A tyrosine on a β-strand of a YheU family protein from a Bdellovibrionales bacterium lay near the heart of the site considered here. It offered a nanobody both an aromatic ring to lean against and a hydroxyl for hydrogen bonding.

Target sequence: MLAITNGNKKDEEYLEIPRARISSPALSSLIEEFILREGTDYGHTETSLEEKKRVVYKQLDSGRVKIVYSLTTQNTTLILSEDLARL

Starting nanobody: QVQLQESGGGLVQPGGSLRLSCAASGDISNAILVGWYRQSPGKQRELVATIFSGGDTYHVYSVKGRFTISRENAKNAWYLQMNSLKPEDTGVYYCHALPGARYNSWGQGTQVTVSS

Backbone model:
Amino acid sequence: MLAITNGNKKDEEYLEIPRARISSPALSSLIEEFILREGTDYGHTETSLEEKKRVVYKQLDSGRVKIVYSLTTQNTTLILSEDLARL
Amino acid sequence: QVQLQESGGGLVQPGGSLRLSCAASGDISNAILVGWYRQSPGKQRELVATIFSGGDTYHVYSVKGRFTISRENAKNAWYLQMNSLKPEDTGVYYCHALPGARYNSWGQGTQVTVSS
Repeated sequence: MLAITNGNKKDEEYLEIPRARISSPALSSLIEEFILREGTDYGHTETSLEEKKRVVYKQLDSGRVKIVYSLTTQNTTLILSEDLARL
Repeated sequence: QVQLQESGGGLVQPGGSLRLSCAASGDISNAILVGWYRQSPGKQRELVATIFSGGDTYHVYSVKGRFTISRENAKNAWYLQMNSLKPEDTGVYYCHALPGARYNSWGQGTQVTVSS
């Protein structure tokens, strides 16, 4: 389990949580909460919740998206791997 | 709303052991994680150890090898076995659960004092 810190300038700490360490029901709920909070469809075509979940699972499987637990806020969220690397 | 209650704190000499317990009022077997935090006087509350819903654990470096977190889903409880206690382990220990991604439940805290 990796802990990520911002050193002296910003004291935010995260734990990256490998997908395999979260049970299937908990992971499904986490993904749904993320989609409903962050994924807004402004176009004329609406992508279903199940289609959006499928995309997120694929991104988790490929490593493009990571699960992080913030030690500062005690919340979990999904983050792009490239954004995590910039912390 | 899930309520948490700690027990097992107390006064112990350096090198001693304590076992903390946390009991939850509701089923948290599918919570994202459960764990323990501590707060020393004048400091912010800090993570001590956590168990993820998949079963794996995480311990911060300062307690690794000395403290062990464990869980009993049948009792809706988790524990912190604290060995080789040091004065710097003194503080209020809080049990913690994350039943959903952005909802935290906290215990009221139990005092642990390590002093000669």

All structures and outcomes here were computed, so stronger or weaker binding means a prediction and never a measured affinity. Residues are numbered sequentially along each chain, without an antibody numbering scheme.

In the starting model, the nanobody's Leu33, Tyr37 and Leu98 gathered around that tyrosine, the target's Tyr69. The CDR2 loop met the target's N-terminal region, where the nanobody's Asp56 formed a salt bridge with target Arg21. CDR3 ran along the target strand from Gln74 to Thr76 and reached helical Glu33 and Arg37. Each design was built on the best design so far and compared with it, and only improvements were carried forward.

The first design, Asn104→His in CDR3, gave a predicted loss. The asparagine had rested against the target's Gln74 and hydrogen-bonded to its backbone. Histidine can also donate a hydrogen bond, but its bulkier ring may have fitted poorly beside the strand. The variant could not be placed reliably on the target.

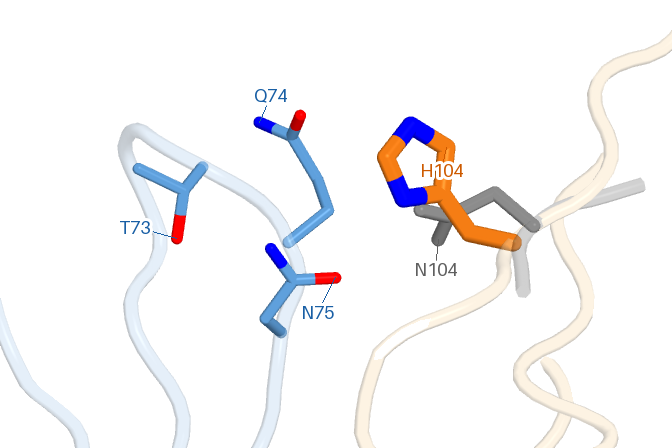
Asn104→His beside target Thr73, Gln74 and Asn75, with the old side chain gray, the new one orange and target residues blue. Dashes in these pictures mark polar contacts in a single prediction; the discussion ignores those that don't recur across predictions.

With Phe52→Trp/Ala101→Leu, predicted binding was weaker. Phe52 in CDR2 had nestled among the target's Met1, Ile17 and Arg21, while Ala101 in CDR3 used its backbone to hydrogen-bond with target Glu33 and Thr76. Both edits added bulk at close contacts, but with no trustworthy model of the complex, their effects could not be separated.

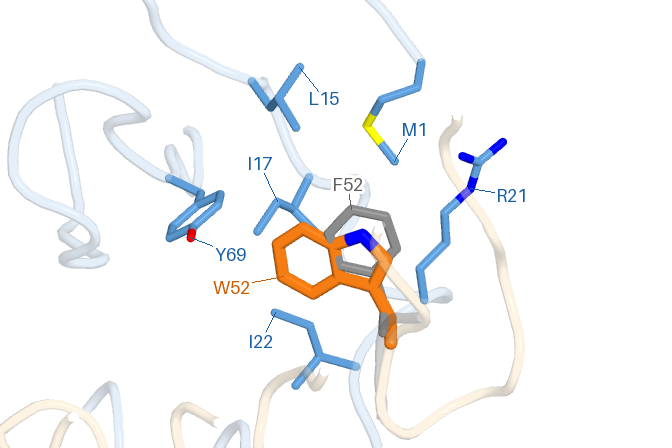
Phe52→Trp laid onto the earlier design's pose, near target Met1, Ile17 and Arg21.

Phe52→Tyr alone was predicted to diminish binding. The edit added only a hydroxyl to the ring, yet the binding position became uncertain. Against the greasy side chains of target Met1 and Ile17, that polar group may have lacked room or a partner to replace the water it shed.

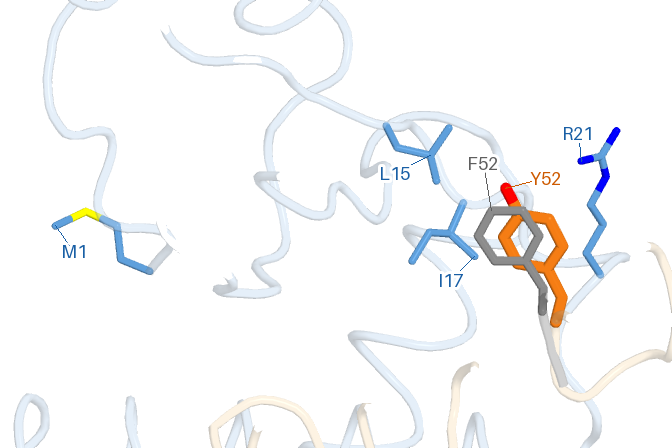
Phe52→Tyr with target Met1, Leu15, Ile17 and Arg21.

The modelled interface deteriorated with Asn30→Gly in CDR1. The asparagine had only grazed the target's Pro25 and Ala26, so its contacts did little to explain the result or the lack of a dependable pose. Glycine may have made the loop too flexible.

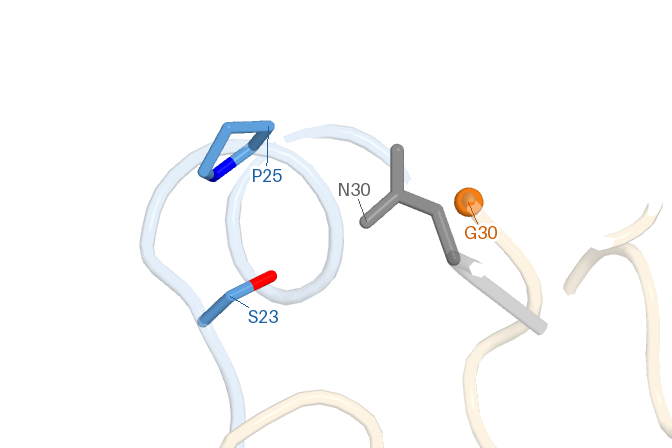
Asn30→Gly near target Ser23 and Pro25.

Ala101→Leu by itself produced a predicted loss, and no convincing complex emerged. Leucine has the same backbone groups that alanine used to bind the target's Glu33 and Thr76. Its larger side chain, however, probably made it harder to bring those groups close to the helix and strand together.

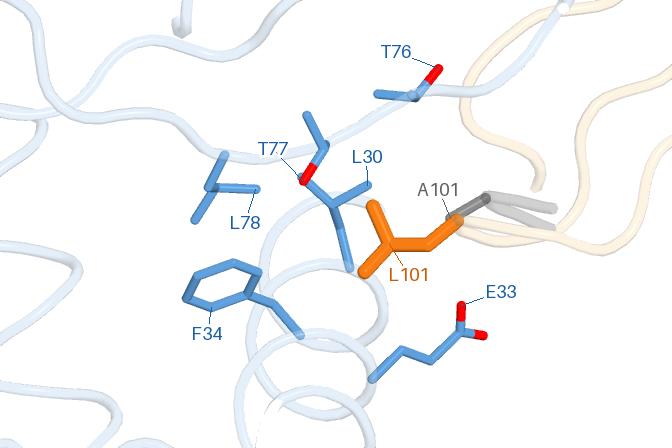
Ala101→Leu among target Leu30, Glu33, Phe34 and Thr76.

Predicted binding was weaker after Gly54→Gln in CDR2. The glycine had made a backbone-to-backbone hydrogen bond with target Arg21, whereas the variant's placement was unresolved. Glycine permits turns and close approaches that other residues resist, and this loop may have relied on that freedom.

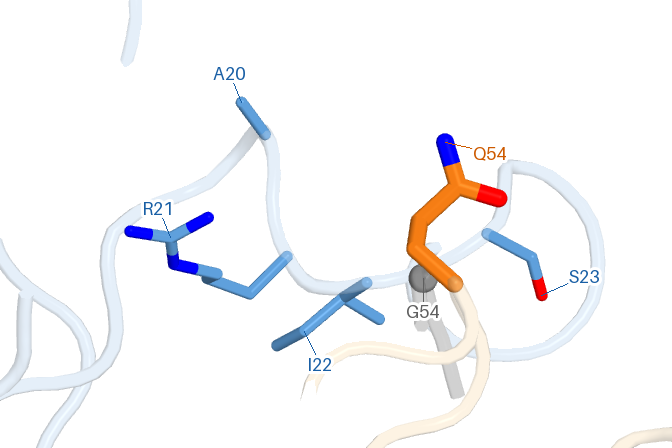
Gly54→Gln beside target Arg21, Ile22 and Ser23.

The CDR2 pair Phe52→Tyr/Tyr58→Trp was predicted to diminish binding and yielded no reliable pose. The original rings had together covered the target's Met1, with Tyr58 also lying against target Leu15. Because Phe52→Tyr had already been unfavorable alone, this design said little about tryptophan at position 58.

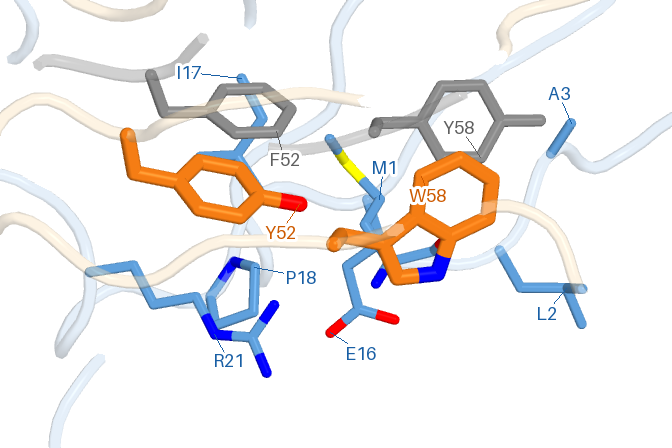
Phe52→Tyr/Tyr58→Trp near target Met1, Ala3, Ile17 and Arg21.

Leu98→Asn in CDR3 brought a predicted gain. Leucine had simply leaned on the target's Tyr69, whereas asparagine hydrogen-bonded to target Thr76 and the backbone of Gln74. An amide is close to leucine in size but both donates and accepts hydrogen bonds, which apparently suited the polar strand. Nearby, the nanobody's Ile32 settled against target Thr76, its His96 met target Gln74, and its Asn104 bonded to the backbone of target Thr73. This became the best design so far.

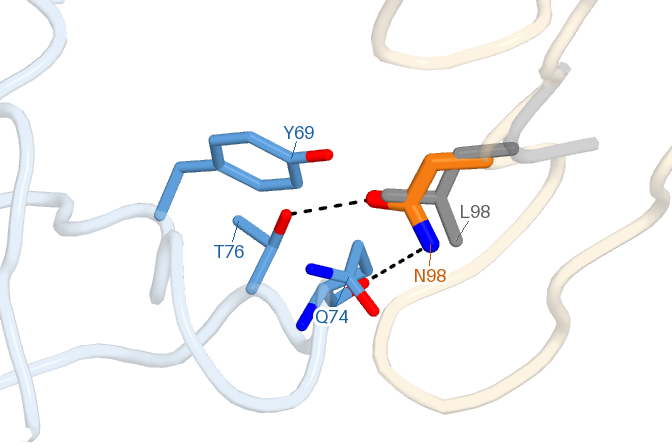
Leu98→Asn with target Tyr69, Gln74 and Thr76.

Ser53→Asp/Arg102→Thr caused a large predicted loss. Ser53 in CDR2 had hydrogen-bonded to the backbone of target Ser23. Arg102 in CDR3 had lain against target Asn75, close to the like charge of target Arg37. Any relief from removing that repulsion was evidently outweighed, but the complex was too uncertain to show which edit did the damage.

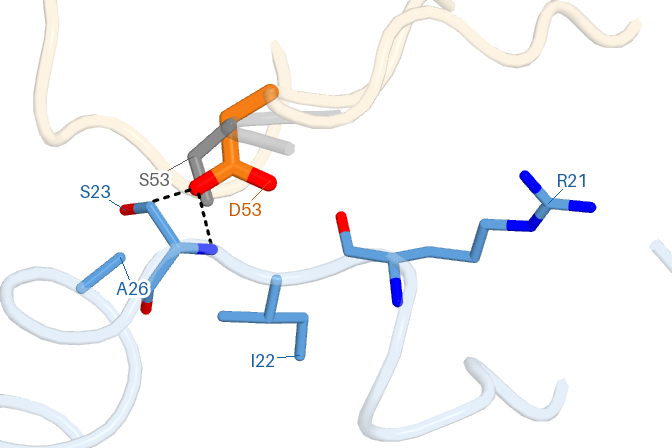
Ser53→Asp beside target Arg21, Ile22, Ser23 and Ala26.

The modelled interface improved greatly with Pro99→Leu in CDR3. The contacts did not explain this, since neither residue touched the target consistently and the bond from the nanobody's Asn104 to target Thr73 disappeared. Proline restricts the backbone, so replacing it may have let the loop settle more comfortably. The edit was carried forward alongside Asn98.

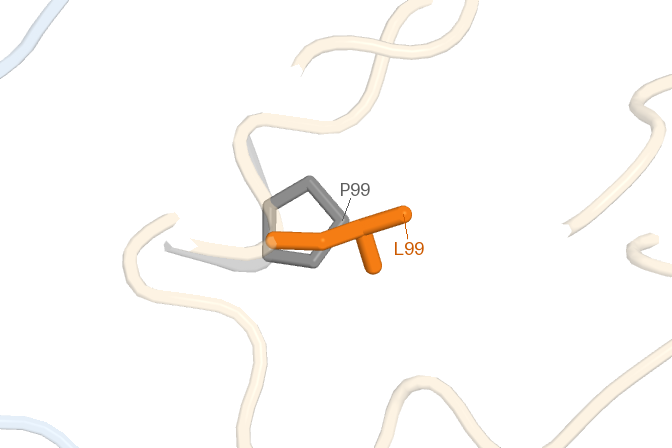
Pro99→Leu, with no target residue close enough to be drawn.

Predicted binding was much weaker with Ile32→Arg in CDR1. Isoleucine had sat against the target's Thr76, and in the starting model against target Leu30. A long, charged side chain was probably hard to accommodate in these largely nonpolar surroundings, and the variant found no well-defined position.

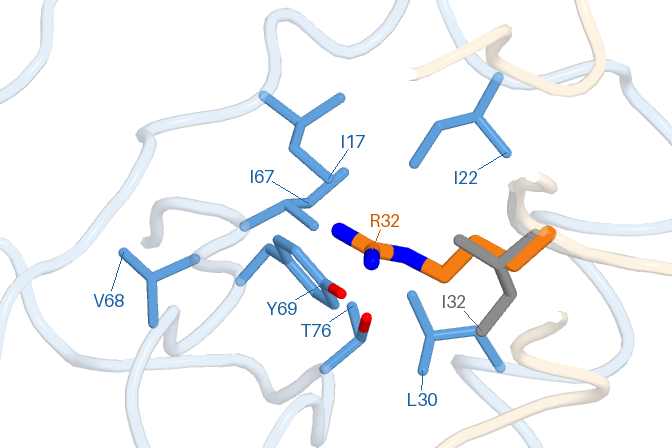
Ile32→Arg laid onto the earlier design's pose, near target Ile22, Leu30, Tyr69 and Thr76.

Ser53→Tyr led to a predicted loss. In the best design so far, the serine hydrogen-bonded to both the backbone and side chain of target Ser23. Tyrosine instead spread across target Arg21, Ile22 and Ser23. CDR1 picked up contacts, but the nanobody's Phe52 stopped resting on target Arg21, and the backbone bonds from Gly54 to target Arg21 and from Ala101 to target Glu33 were lost. The ring seemed to gain surface at the cost of displacing well-aligned polar groups.

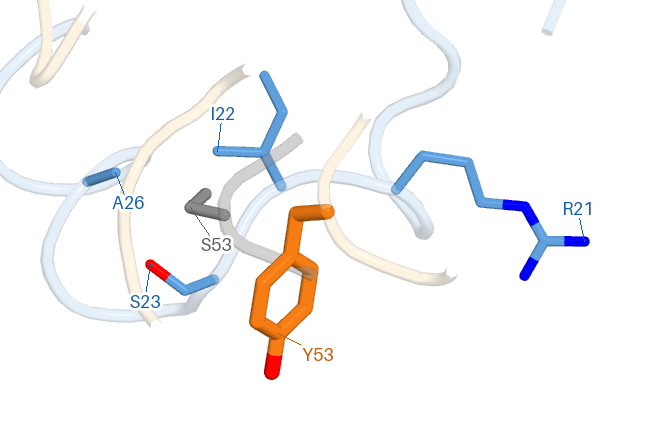
Ser53→Tyr against target Arg21, Ile22, Ser23 and Ala26.

With Phe52→Met/Arg102→Tyr, the modelled interface deteriorated. Methionine kept phenylalanine's contacts with target Ile17 and Arg21 and also reached Met1 and Pro18. Tyrosine stayed against target Asn75 but gave up both the contact and the charge repulsion with target Arg37. Meanwhile, the nanobody's Ser53 switched its hydrogen bonding from target Ser23 to the backbone of Arg21, and Gly54 lost its own bond there. A shifted CDR2 may have been the cost, although neither edit was tested alone.

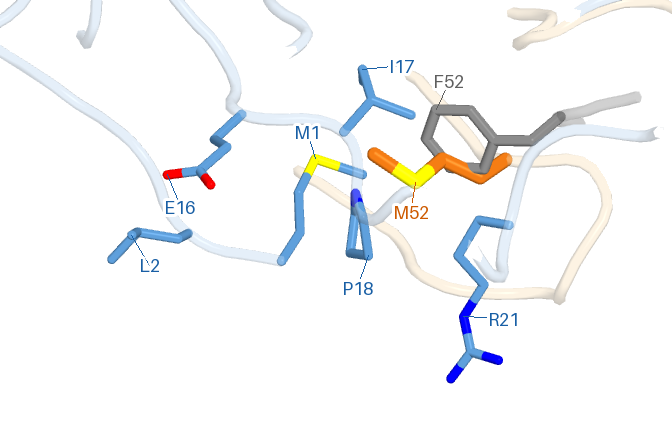
Phe52→Met among target Met1, Ile17, Pro18 and Arg21.

Ser53→Asp on its own was predicted to diminish binding sharply. The hydrogen bonds to target Ser23 vanished, and aspartate merely brushed target Arg21 without forming a salt bridge. Unlike a hydroxyl, a carboxylate cannot donate a hydrogen bond, and it is costly to bury. Despite new contacts from the nanobody's Asn30 and Tyr58, CDR3 lost touch with target Arg37 and lost bonding or packing at target Glu33 and Gln74. This edit could therefore have accounted for the earlier result with Ser53→Asp/Arg102→Thr.

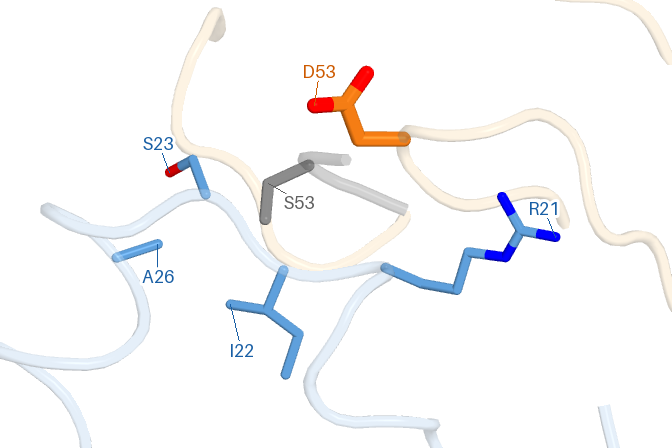
Ser53→Asp near target Arg21, Ile22, Ser23 and Ala26.

Tyr58→Gln/Asn104→Gly left predicted binding essentially unchanged and was not carried forward. Position 58 traded packing on target Leu15 for a hydrogen bond to target Arg21. Glycine gave up the asparagine's bonds to target Gln74 and Asn75, while the nanobody's His96 gained one to target Tyr69. Gains and losses may have cancelled. Asn104 was dispensable in this setting, which suggested that the earlier histidine had suffered from its shape as well as any lost bond.

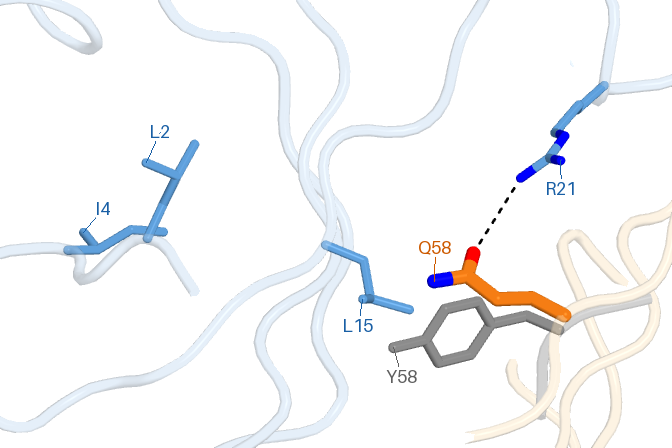
Tyr58→Gln with target Leu2, Ile4, Leu15 and Arg21.

The CDR3 pair Gly100→Ser/Tyr103→Arg was predicted to boost binding. Glycine had scarcely reached the target's Glu33, whereas serine hydrogen-bonded to it, a natural pairing of a small donor with a carboxylate. Position 103 made no lasting target contact before or after, though arginine might have added longer-range attraction. The new bond was the visible change, but neither edit was isolated, and both joined the best design so far.

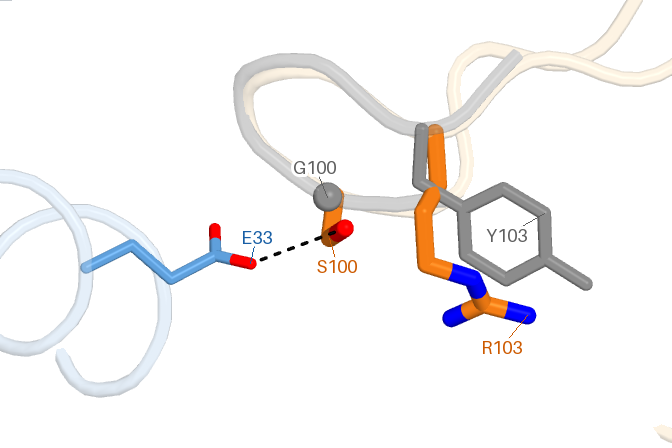
Gly100→Ser/Tyr103→Arg near target Glu33.

A large predicted loss followed Leu33→Glu in the nanobody's CDR1. Leucine had provided a hydrophobic surface for the ring of target Tyr69. Glutamate probably brought an unpaired charge into that sheltered contact, and the complex could no longer be modelled with confidence.

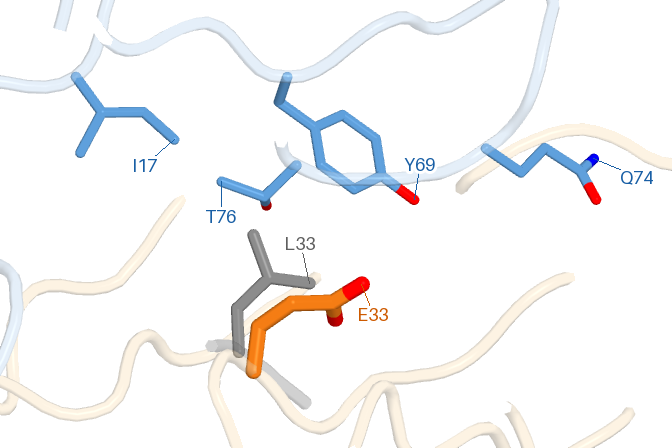
The nanobody's Leu33→Glu near target Ile17, Tyr69, Gln74 and Thr76.

Predicted binding was weaker with Ala101→Tyr. The tyrosine lay along the target helix, touching Leu30, Glu33, Phe34 and Arg37, hydrogen-bonding to Glu38 and reaching Thr77 as well. The nanobody's Arg103 even gained a salt bridge with target Glu33. However, alanine's backbone bonds to target Glu33 and Thr76 were gone, as were the bonds from the nanobody's Tyr37 and Asn98 to target Gln74. As with leucine here, bulk seemed to pull CDR3 out of alignment with the strand, and a broader contact did not compensate.

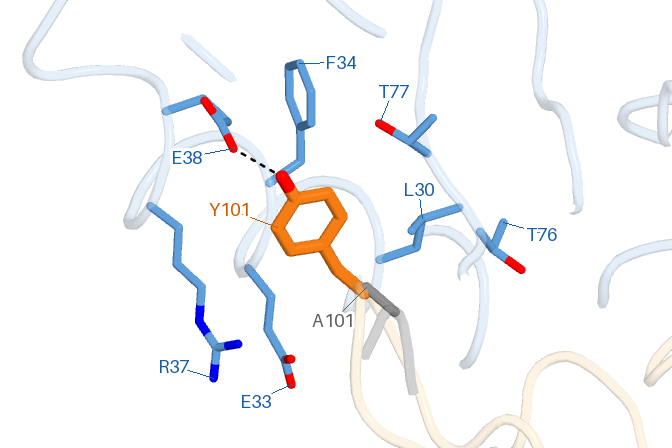
Ala101→Tyr with target Leu30, Glu33, Phe34, Arg37, Glu38 and Thr76.

Ser53→Asp, now in the design carrying Ser100 and Arg103, gave a predicted loss. Aspartate only skimmed the target's Arg21 and Ser23, forfeiting serine's bond to the Ser23 backbone. CDR1 again gained contacts, but the backbone bonds from the nanobody's Gly54 to target Arg21 and from Ala101 to target Glu33 broke. Taken with the tyrosine variant, this suggested that position 53 needed both a small size and a hydroxyl.

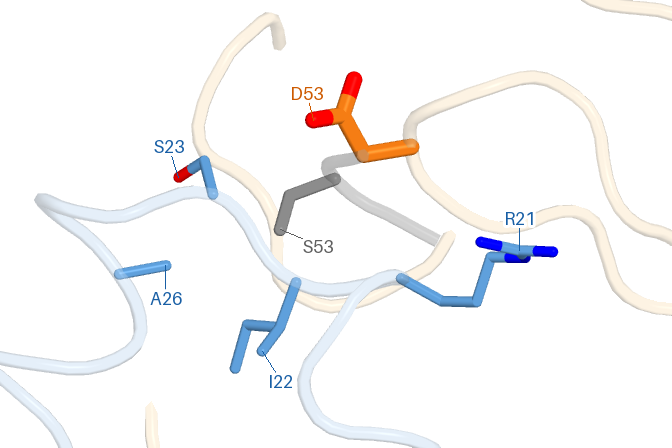
Ser53→Asp alongside target Arg21, Ile22, Ser23 and Ala26.

The best design overall carried Leu98→Asn/Pro99→Leu/Gly100→Ser/Tyr103→Arg, all in CDR3. Its predicted binding was much stronger than that of the starting nanobody, and its interface was modelled with confidence.

Final nanobody: QVQLQESGGGLVQPGGSLRLSCAASGDISNAILVGWYRQSPGKQRELVATIFSGGDTYHVYSVKGRFTISRENAKNAWYLQMNSLKPEDTGVYYCHANLSARRNSWGQGTQVTVSS

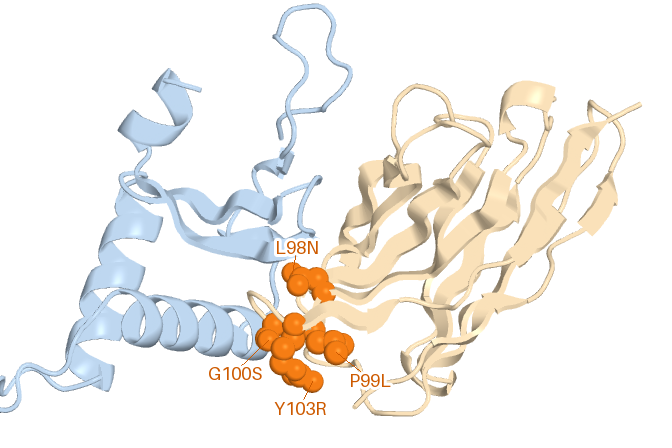
The whole final complex, with the target pale blue, the nanobody pale orange and the side chains that differ from the start shown as orange spheres.

Against this target, the predictions favored a CDR3 that lay close to the Gln74–Thr76 strand and the Glu33 helix. In the nanobody, that meant an amide at position 98 to hydrogen-bond with the strand and a small alanine at 101 to keep the backbone bonds within reach. Leucine was preferred to proline at 99, possibly for the sake of loop shape. Serine at 100, bonding to target Glu33, was favored together with arginine at 103.

Elsewhere, the predictions favored keeping the nanobody's hydrophobic Ile32 and Leu33 against target Thr76 and Tyr69, and its Phe52 against target Met1, Ile17 and Arg21. Small Ser53 and Gly54 held CDR2 to the target backbone at Ser23 and Arg21. The nanobody's Tyr37 bond to target Tyr69 and its Asp56 salt bridge persisted but were never tested by an edit, while positions 58 and 104 tolerated a joint change. The predictions disfavored charge at nanobody positions 32, 33 and 53, glycine at 30, and larger side chains at 52, 53, 54, 101 and 104, even where extra bulk touched more of the target.